Designing a nanobody against a putative quinol monooxygenase from Ensifer

The starting design is a 117-residue nanobody that sits across a helical patch and a neighboring strand of its target, a putative quinol monooxygenase from Ensifer. Every statement about binding here rests on computation, as does every structure, and none comes from experiment.

Target sequence: MSKTFYQVIAYYHSKPGCGDAVEARLHELAMASRAESGNIAYAFYRSPENTDHFAILEEYVDEAAFGAHRCSAHFQTIALEKIVPMLETRNVKGFVCSR

Starting nanobody: QVQLVESGGGLVQAGGSLRLSCAASGITISDYYMAWYRQDPGKQRALVARIAFNGSTIYDDSVKGRFTISRDNAKNTVHLQMNSLKPEDTAVYYCNALNDENLRDYWGQGTQVTVSS

A model of the two together, with the target as the first chain:
């Protein structure tokens, strides 16, 4: 059996003019997320073609570890309370991958 | 149609207790973050307490140790037990359900809590 991990790709489209504020909060969220025992990787990228658009690439040991991320205090306080109000849309995809 | 219906508000003397309830219909709350927010006149709604699907909770610092949020997925309800109430707890309290993956959320109409000194 191949060793597996859980890949998450999230797309954030901020409200017009909120890109800089979203980026600042994403730095905080990334640092806290990398400290989770089930997180393998957390990186985000801001689009040069539209500076209100972001992609977030996350890897977790399994889907349950991503569930723990969503329930964490830092996800609730940073993502839900601070970032989400600045977003027009958010789309999250998750899937099991092999290495 | 999704509805969140709050109940249990009212007038209470300082030091007293109230239990707010939120009954959900049109959604199954097990997939949602459930929360209580408060709104003071002229201000945006502020988070009081939230409970995640695994039961993890967060609280505003001003209510820690006095308020307890709980969920009953089988009855599709969420509650806020408010103990040791203070006049500064006076506000309209709103139930909120949020699906974080698509930003879909729902709000109740609010219930007034008034704490007299």
């Amino acid at each position: 059996m191949s060793k597996t991990f859980y890949q998450v790709i999230a797309y954030y489209h901020s409200k017009p003019g909120c890109g800089d504020a979203v980026e600042a909060r994403l730095h905080e969220l990334a640092m806290a997320s990398r400290a989770e025992s089930g997180n393998i990787a957390y990186a985000f990228y801001r689009s040069p073609e539209n500076t209100d658009h972001f992609a977030i690439l996350e890897e977790y040991v399994d889907e349950a570890a991503f569930g723990a991320h969503r329930c964490s205090a830092h996800f609730q306080t940073i993502a839900l309370e601070k970032i989400v109000p600045m977003l027009e849309t958010r789309n999250v995809k998750g899937f099991v991958c092999s290495r | 149609q999704v509805q969140l219906v709050e109940s249990g508000g009212g007038l209470v003397q300082a030091g007293g207790s109230l239990r707010l309830s939120c009954a959900a219909s049109g959604i199954t709350i097990s997939d949602y973050y459930m929360a209580w927010y408060r709104q003071d006149p002229g201000k945006q709604r502020a988070l009081v307490a939230r409970i995640a699907f695994n039961g993890s909770t967060i609280y505003d610092d001003s209510v820690k140790g006095r308020f307890t949020i709980s969920r009953d997925n089988a009855k599709n309800t969420v509650h806020l037990q408010m103990n040791s109430l203070k006049p500064e707890d006076t506000a309209v309290y709103y139930c909120n359900a949020l699906n974080d993956e698509n930003l879909r959320d729902y709000w109740g109409q609010g219930t007034q809590v008034t704490v007299s000194s």

Residues are numbered sequentially along each chain, without an antibody numbering scheme. The nanobody's CDR2 loop covers the helical patch: Ala52, Phe53 and Asn54 gather around the target's Cys71, Ile58 lies along its Ala73, Gln76 and Thr77, and Arg50 forms a salt bridge with its Glu81. From CDR1, Tyr33 reaches the target's Arg70, Gln76 and Leu80. CDR3 spans helix and strand, with Asp100 pairing with the target's Arg70 and Arg90, and Glu101 with Arg70. Each round mutates the best design so far, called the reference, and is compared with it.

1. What happens when serine 56 goes to threonine in CDR2, and glutamate 101 to leucine in CDR3? Computed binding goes up, and this design becomes the reference. Ser56 only grazed the target's Cys71 and Gln76, whereas Thr56, with an extra methyl group, packs against Cys71 and Ser72 and has a backbone hydrogen bond with Gln76. Leu101 still leans on the target's Arg70 but gives up the salt bridge, and the binder's Asp100 loses its bridge to Arg90. Better packing may outweigh those charge pairs, though neither mutation can be credited alone.

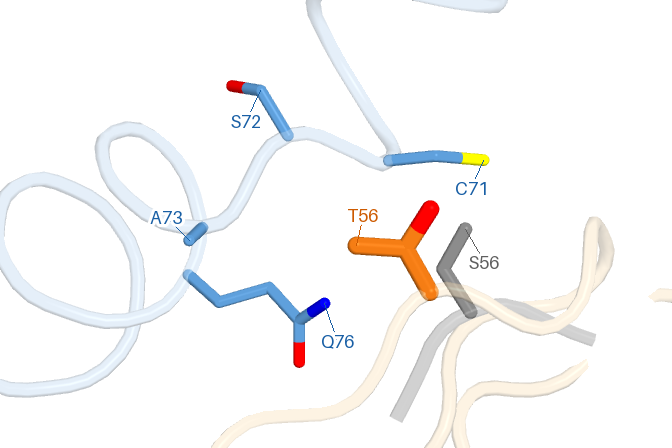
Serine 56 to threonine beside the target's Cys71, Ser72, Ala73 and Gln76, with the old side chain gray, the new one orange and target residues blue. In every panel, a dashed line is a polar contact in that particular model; the text follows the consensus of the predictions, so the two can differ.

2. How does the design take tyrosine 33 to leucine in CDR1, with alanine 52 to valine in CDR2? Computed binding goes down, so the reference stays. Tyr33 hydrogen-bonded to the backbone of the target's Arg70 and packed against Gln76 and Leu80; leucine has no hydroxyl and hardly reaches the latter two. Val52 adds Gln76 to its contact with Cys71, but the binder's Arg50 and Thr56 lose their hold on Gln76, perhaps crowded by the larger neighbor. New contacts from Leu101 to the target's Phe66 and Val92 do not make up the difference.

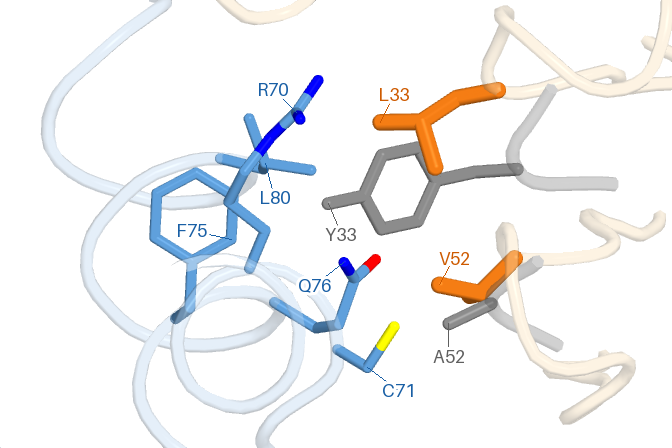
Tyrosine 33 to leucine and alanine 52 to valine, with the target's Arg70, Cys71, Gln76 and Leu80.

3. What about isoleucine 58 to threonine in CDR2, together with leucine 101 to lysine in CDR3? Down goes computed binding, and neither is kept. Ile58 covered the target's Ala73, Gln76 and Thr77, while the smaller, more polar threonine keeps only Gln76. Lys101 still packs against the target's Arg70 but puts one positive charge beside another. Either could account for the drop, which comes despite Asp100 regaining its salt bridge to Arg90.

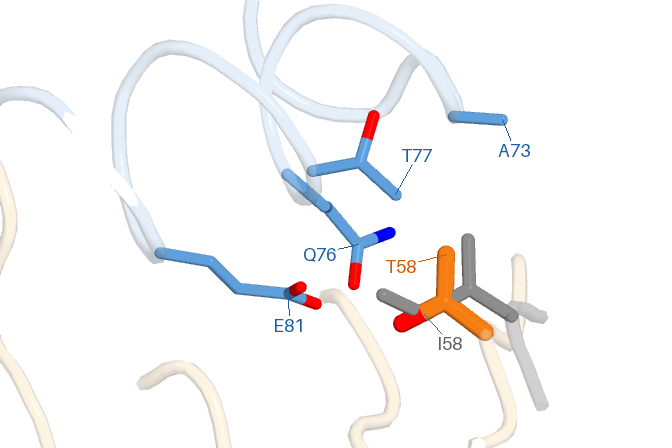
Isoleucine 58 to threonine, near the target's Ala73, Gln76 and Thr77.

4. Does it matter if asparagine 54, in CDR2, changes to serine? Computed binding falls sharply, and asparagine stays. Both side chains pack against the target's Cys71. Elsewhere the binder's Arg50 loses its packing on Gln76 and Leu101 gains contact with Val92, which hardly explains so large a fall. Asparagine may help shape the loop, but that is conjecture.

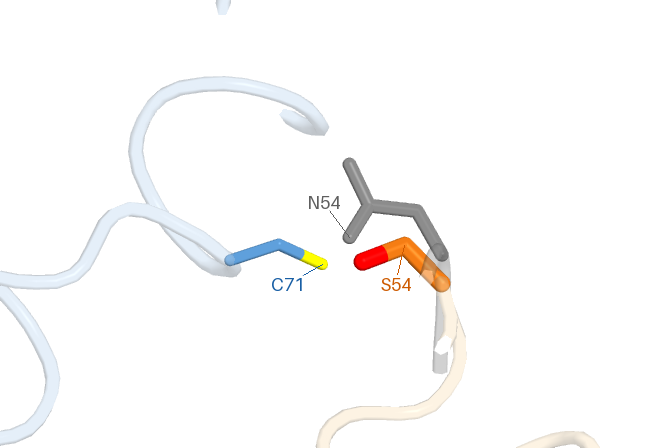
Asparagine 54 to serine, next to the target's Cys71.

5. Which way does phenylalanine 53 to tyrosine, also in CDR2, move things? It takes computed binding down, leaving the reference in place. Tyrosine keeps phenylalanine's packing against the target's Arg70 and Cys71 and even adds a hydrogen bond to Arg70. The contacts alone do not explain the result; possibly the new bond fails to repay the cost of taking a hydroxyl out of water.

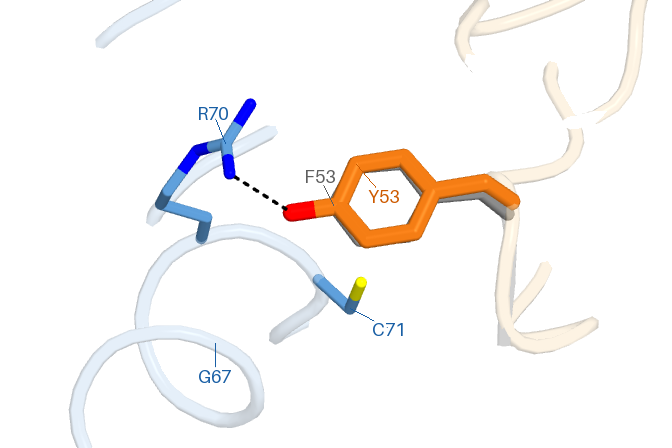
Phenylalanine 53 to tyrosine, with the target's Gly67, Arg70 and Cys71.

6. What follows from tyrosine 33 to glutamate in CDR1, plus leucine 98 to glutamine in CDR3? Computed binding goes far down, and both are dropped. The model can no longer place the nanobody with confidence, so there are no new contacts to read. Both original residues packed against the target's Leu80, and a charge and a polar amide would be poor partners for that greasy side chain. Their separate effects remain unknown.

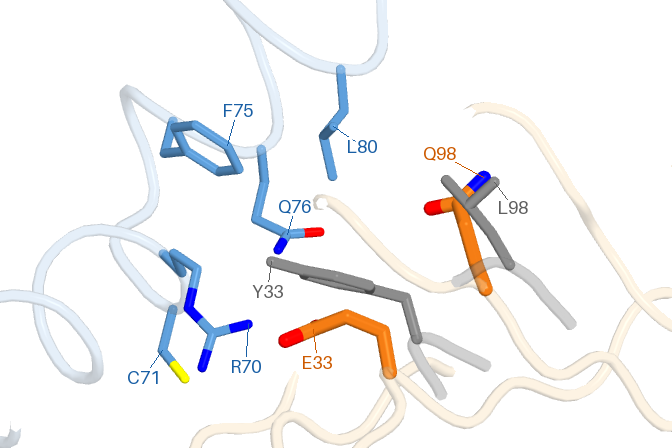
Tyrosine 33 to glutamate and leucine 98 to glutamine, with the target's Arg70, Gln76 and Leu80.

7. And if the CDR2 mutation is phenylalanine 53 to glutamate? Computed binding goes down, and the reference holds. Glu53 forms a salt bridge with the target's Arg70, but the ring's packing against Arg70 and Cys71 is gone. A charge pair at the surface competes with water, and here it seems worth less than the nonpolar contact it replaces.

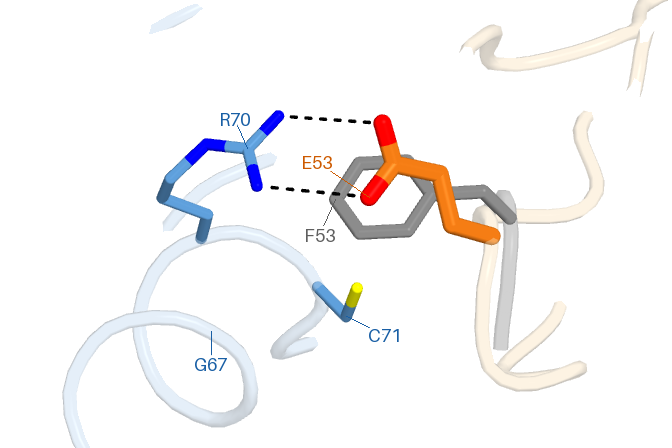
Phenylalanine 53 to glutamate, beside the target's Gly67, Arg70 and Cys71.

8. How does alanine 52 to aspartate fare, one position earlier in the loop? The result is a steep fall in computed binding, so alanine remains. Ala52 rested its methyl group on the target's Cys71, whereas the aspartate variant has no reliable docked arrangement. The likely difficulty is a larger, charged group in a snug spot with nothing to neutralize it.

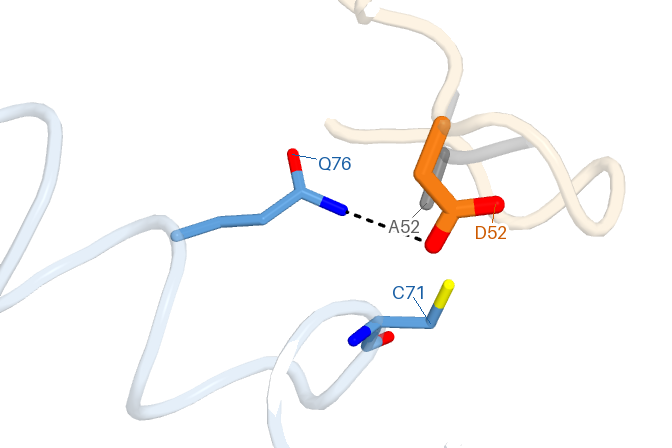
Alanine 52 to aspartate, near the target's Cys71 and Gln76.

9. What do arginine 50 to glutamate in CDR2 and leucine 103 to valine in CDR3 do together? They send computed binding far down and are set aside. Arg50 packed on the target's Gln76 and paired with Glu81, while Leu103 lay against Val84 and Arg90. With both mutated, the placement becomes uncertain. An acid facing Glu81 would turn attraction into repulsion, a plausible cause, although the shorter side chain at 103 may contribute.

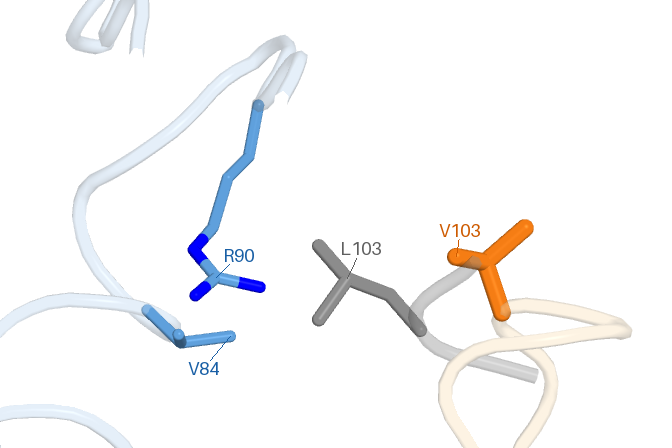
Leucine 103 to valine by the target's Val84 and Arg90, with the variant laid onto the earlier design's pose.

10. What of arginine 50 to asparagine, on its own? Computed binding goes down, and Arg50 is retained. Asn50 hydrogen-bonds to the target's Gln76, but being short and neutral it cannot keep the salt bridge to Glu81. The binder's Tyr33 shifts its packing from Gln76 to Phe75, and Asp100 regains its bridge to Arg90. Since the design still slips, the long reach to Glu81 appears valuable.

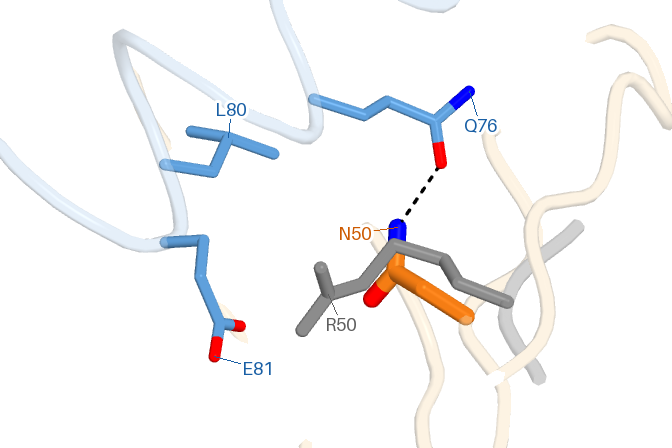
Arginine 50 to asparagine, with the target's Gln76, Leu80 and Glu81.

11. Where does phenylalanine 53 to valine leave the design? Computed binding drops a long way, and the reference is unchanged. Valine is hydrophobic but short: it loses the target's Arg70 and only brushes Cys71. Taken with tyrosine and glutamate, this suggests that the position needs both reach and a nonpolar surface, which phenylalanine combines.

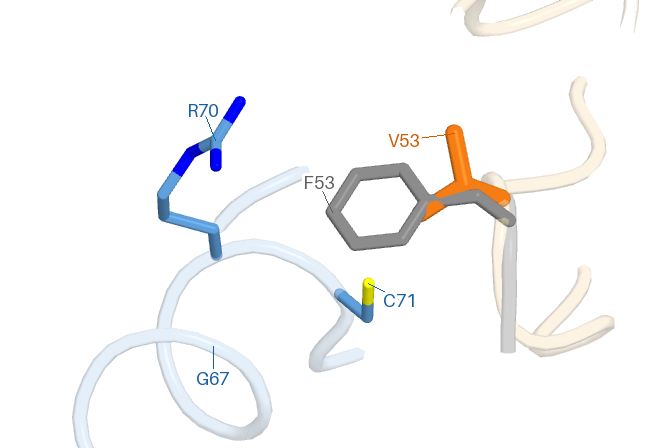
Phenylalanine 53 to valine, facing the target's Gly67, Arg70 and Cys71.

12. What happens with tyrosine 33 to valine in CDR1 alongside arginine 50 to asparagine in CDR2? Computed binding goes down heavily, and neither carries forward. Val33 keeps only the target's Leu80, and Asn50 again trades the Glu81 salt bridge for a hydrogen bond to Gln76. The binder's Thr56 also loses its Cys71 packing and its Gln76 hydrogen bond. The fall exceeds that for Asn50 alone, so valine at 33 seems to add a cost, at least in this combination.

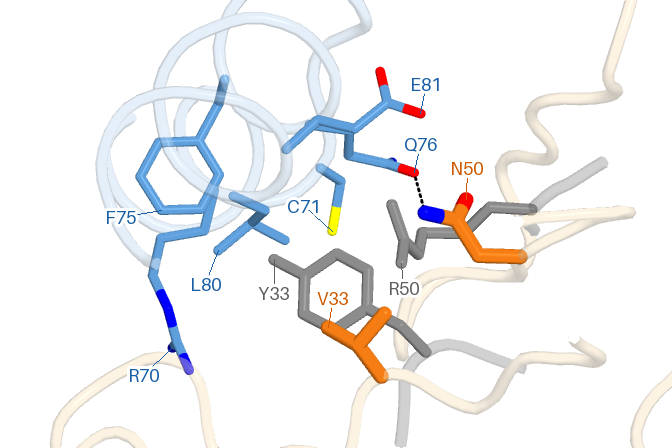
Tyrosine 33 to valine and arginine 50 to asparagine, with the target's Arg70, Gln76, Leu80 and Glu81.

13. How about leucine 98 to methionine, in CDR3? Computed binding holds roughly level, so the reference keeps its leucine. Leu98 packed against the target's Leu80, which methionine touches only lightly. This contact apparently tolerates some loosening when the replacement is nonpolar and similar in size.

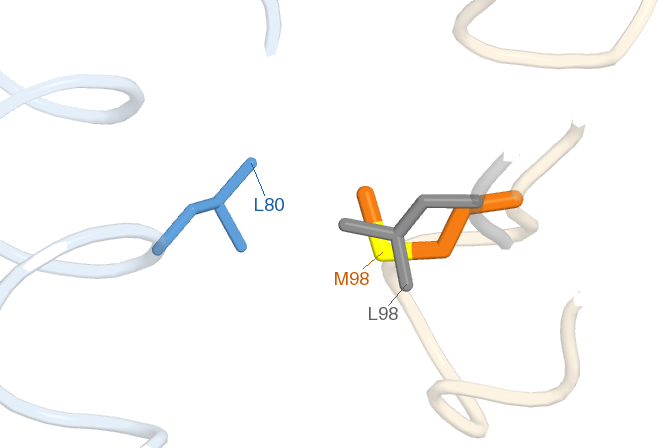
Leucine 98 to methionine, beside the target's Leu80.

14. What does leucine 103 to aspartate, further along CDR3, bring? Computed binding goes up, making this the new reference. Leu103 packed on the target's Val84 and Arg90. Asp103 gives up Val84 but packs on Thr89, hydrogen-bonds to the backbone of Arg90 and forms a salt bridge with its side chain. The short acid probably suits this strand because it satisfies a backbone group and a charge at once.

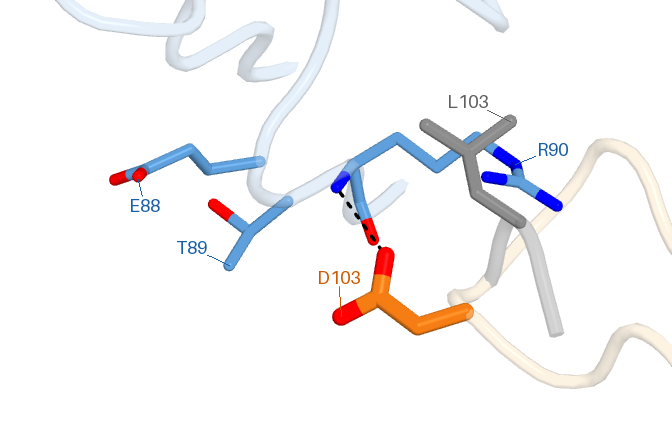
Leucine 103 to aspartate by the target's Glu88, Thr89 and Arg90, with the old binder laid onto the new pose.

15. What is the effect of isoleucine 58 to valine, back in CDR2? Computed binding barely moves, and isoleucine stays. One carbon shorter, valine loses the target's Ala73 but keeps Gln76 and Thr77. Ala73 therefore looks dispensable. The similarly sized threonine in round 3 lost Thr77 as well, hinting that nonpolar character matters, though that round also changed position 101.

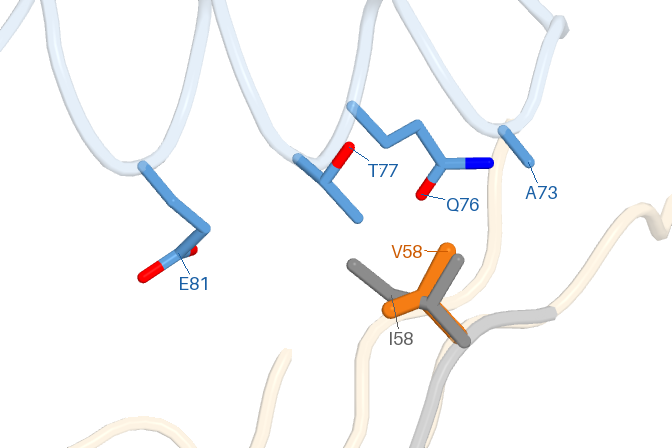
Isoleucine 58 to valine, along the target's Ala73, Gln76 and Thr77.

16. How does the design respond to tyrosine 33 to histidine in CDR1? Up goes computed binding, and the histidine design takes over as the reference. In the previous reference, Tyr33 hydrogen-bonded to the backbone of the target's Arg70 and packed against Arg70, Phe75 and Leu80. His33 keeps only Leu80, so the contacts do not account for the gain. A compact, flat ring may fit more comfortably than tyrosine while filling the space better than leucine or valine, though those two were tested only with other mutations.

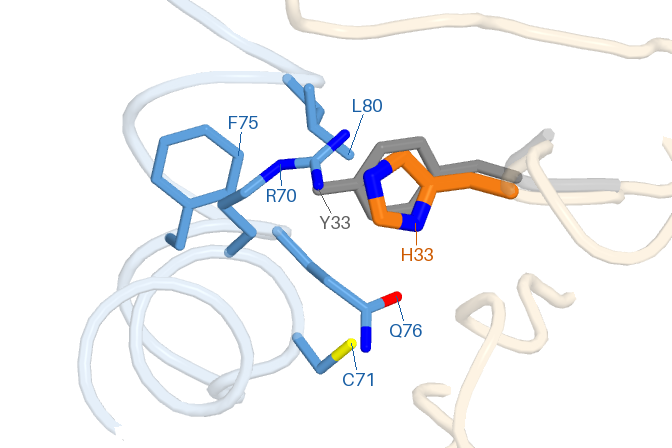
Tyrosine 33 to histidine, among the target's Arg70, Phe75 and Leu80.

17. What comes of arginine 50 to lysine in CDR2, with aspartate 100 to serine in CDR3? Computed binding plunges, and the reference stands. Arg50 packed on the target's Gln76 and Leu80 and bridged to Glu81. Asp100 bridged to the target's Arg70, packed on Phe75 and had a backbone hydrogen bond with Arg90. The variant yields no trustworthy complex. Lysine keeps the charge but lacks arginine's broad, flat tip, and serine removes a charge altogether; either or both could be responsible.

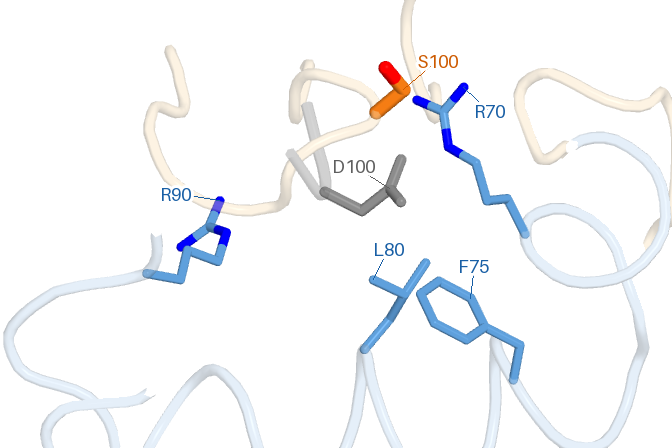
Aspartate 100 to serine near the target's Arg70, Phe75, Leu80 and Arg90, with the variant laid onto the earlier design's pose.

The best design overall comes from round 16 and carries tyrosine 33 to histidine, serine 56 to threonine, glutamate 101 to leucine and leucine 103 to aspartate. Its computed binding is far above that of the start, and its interface is modelled with confidence.

Final nanobody: QVQLVESGGGLVQAGGSLRLSCAASGITISDYHMAWYRQDPGKQRALVARIAFNGTTIYDDSVKGRFTISRDNAKNTVHLQMNSLKPEDTAVYYCNALNDLNDRDYWGQGTQVTVSS

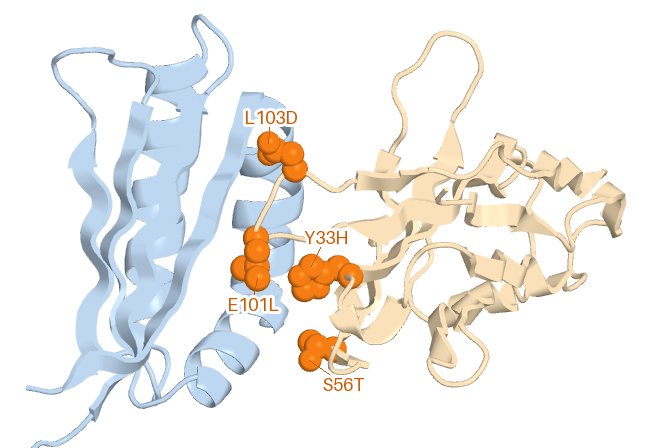
The whole final complex, with the target pale blue, the binder pale orange and the side chains that differ from the start as orange spheres.

On this target's helical patch, the predictions favor close packing. Around its Cys71, that means a small alanine at binder position 52, phenylalanine at 53, asparagine at 54 and threonine at 56, the last adopted together with leucine at 101. Isoleucine or valine at 58 suits the target's Gln76 and Thr77, while its Leu80 is best met by histidine at 33 and leucine or methionine at 98.

The predictions also favor well-placed charges: arginine at 50 opposite the target's Glu81, aspartate at 103 opposite Arg90 and, less certainly, aspartate at 100 opposite Arg70. In the final model, CDR3 also hydrogen-bonds along the target's strand at Arg90 and Val92, with Leu101 packed against Phe66, Arg70 and Val92.

They weigh against an acid at 52, shorter side chains at 50, 53 or 54, and a hydroxyl on the ring at 53. On the weaker evidence of paired mutations, they also discourage aliphatic or acidic residues at 33, polar ones at 58 or 98, and a positive charge at 101. An added hydrogen bond or salt bridge does not by itself raise predicted binding, so each must be weighed against what it displaces.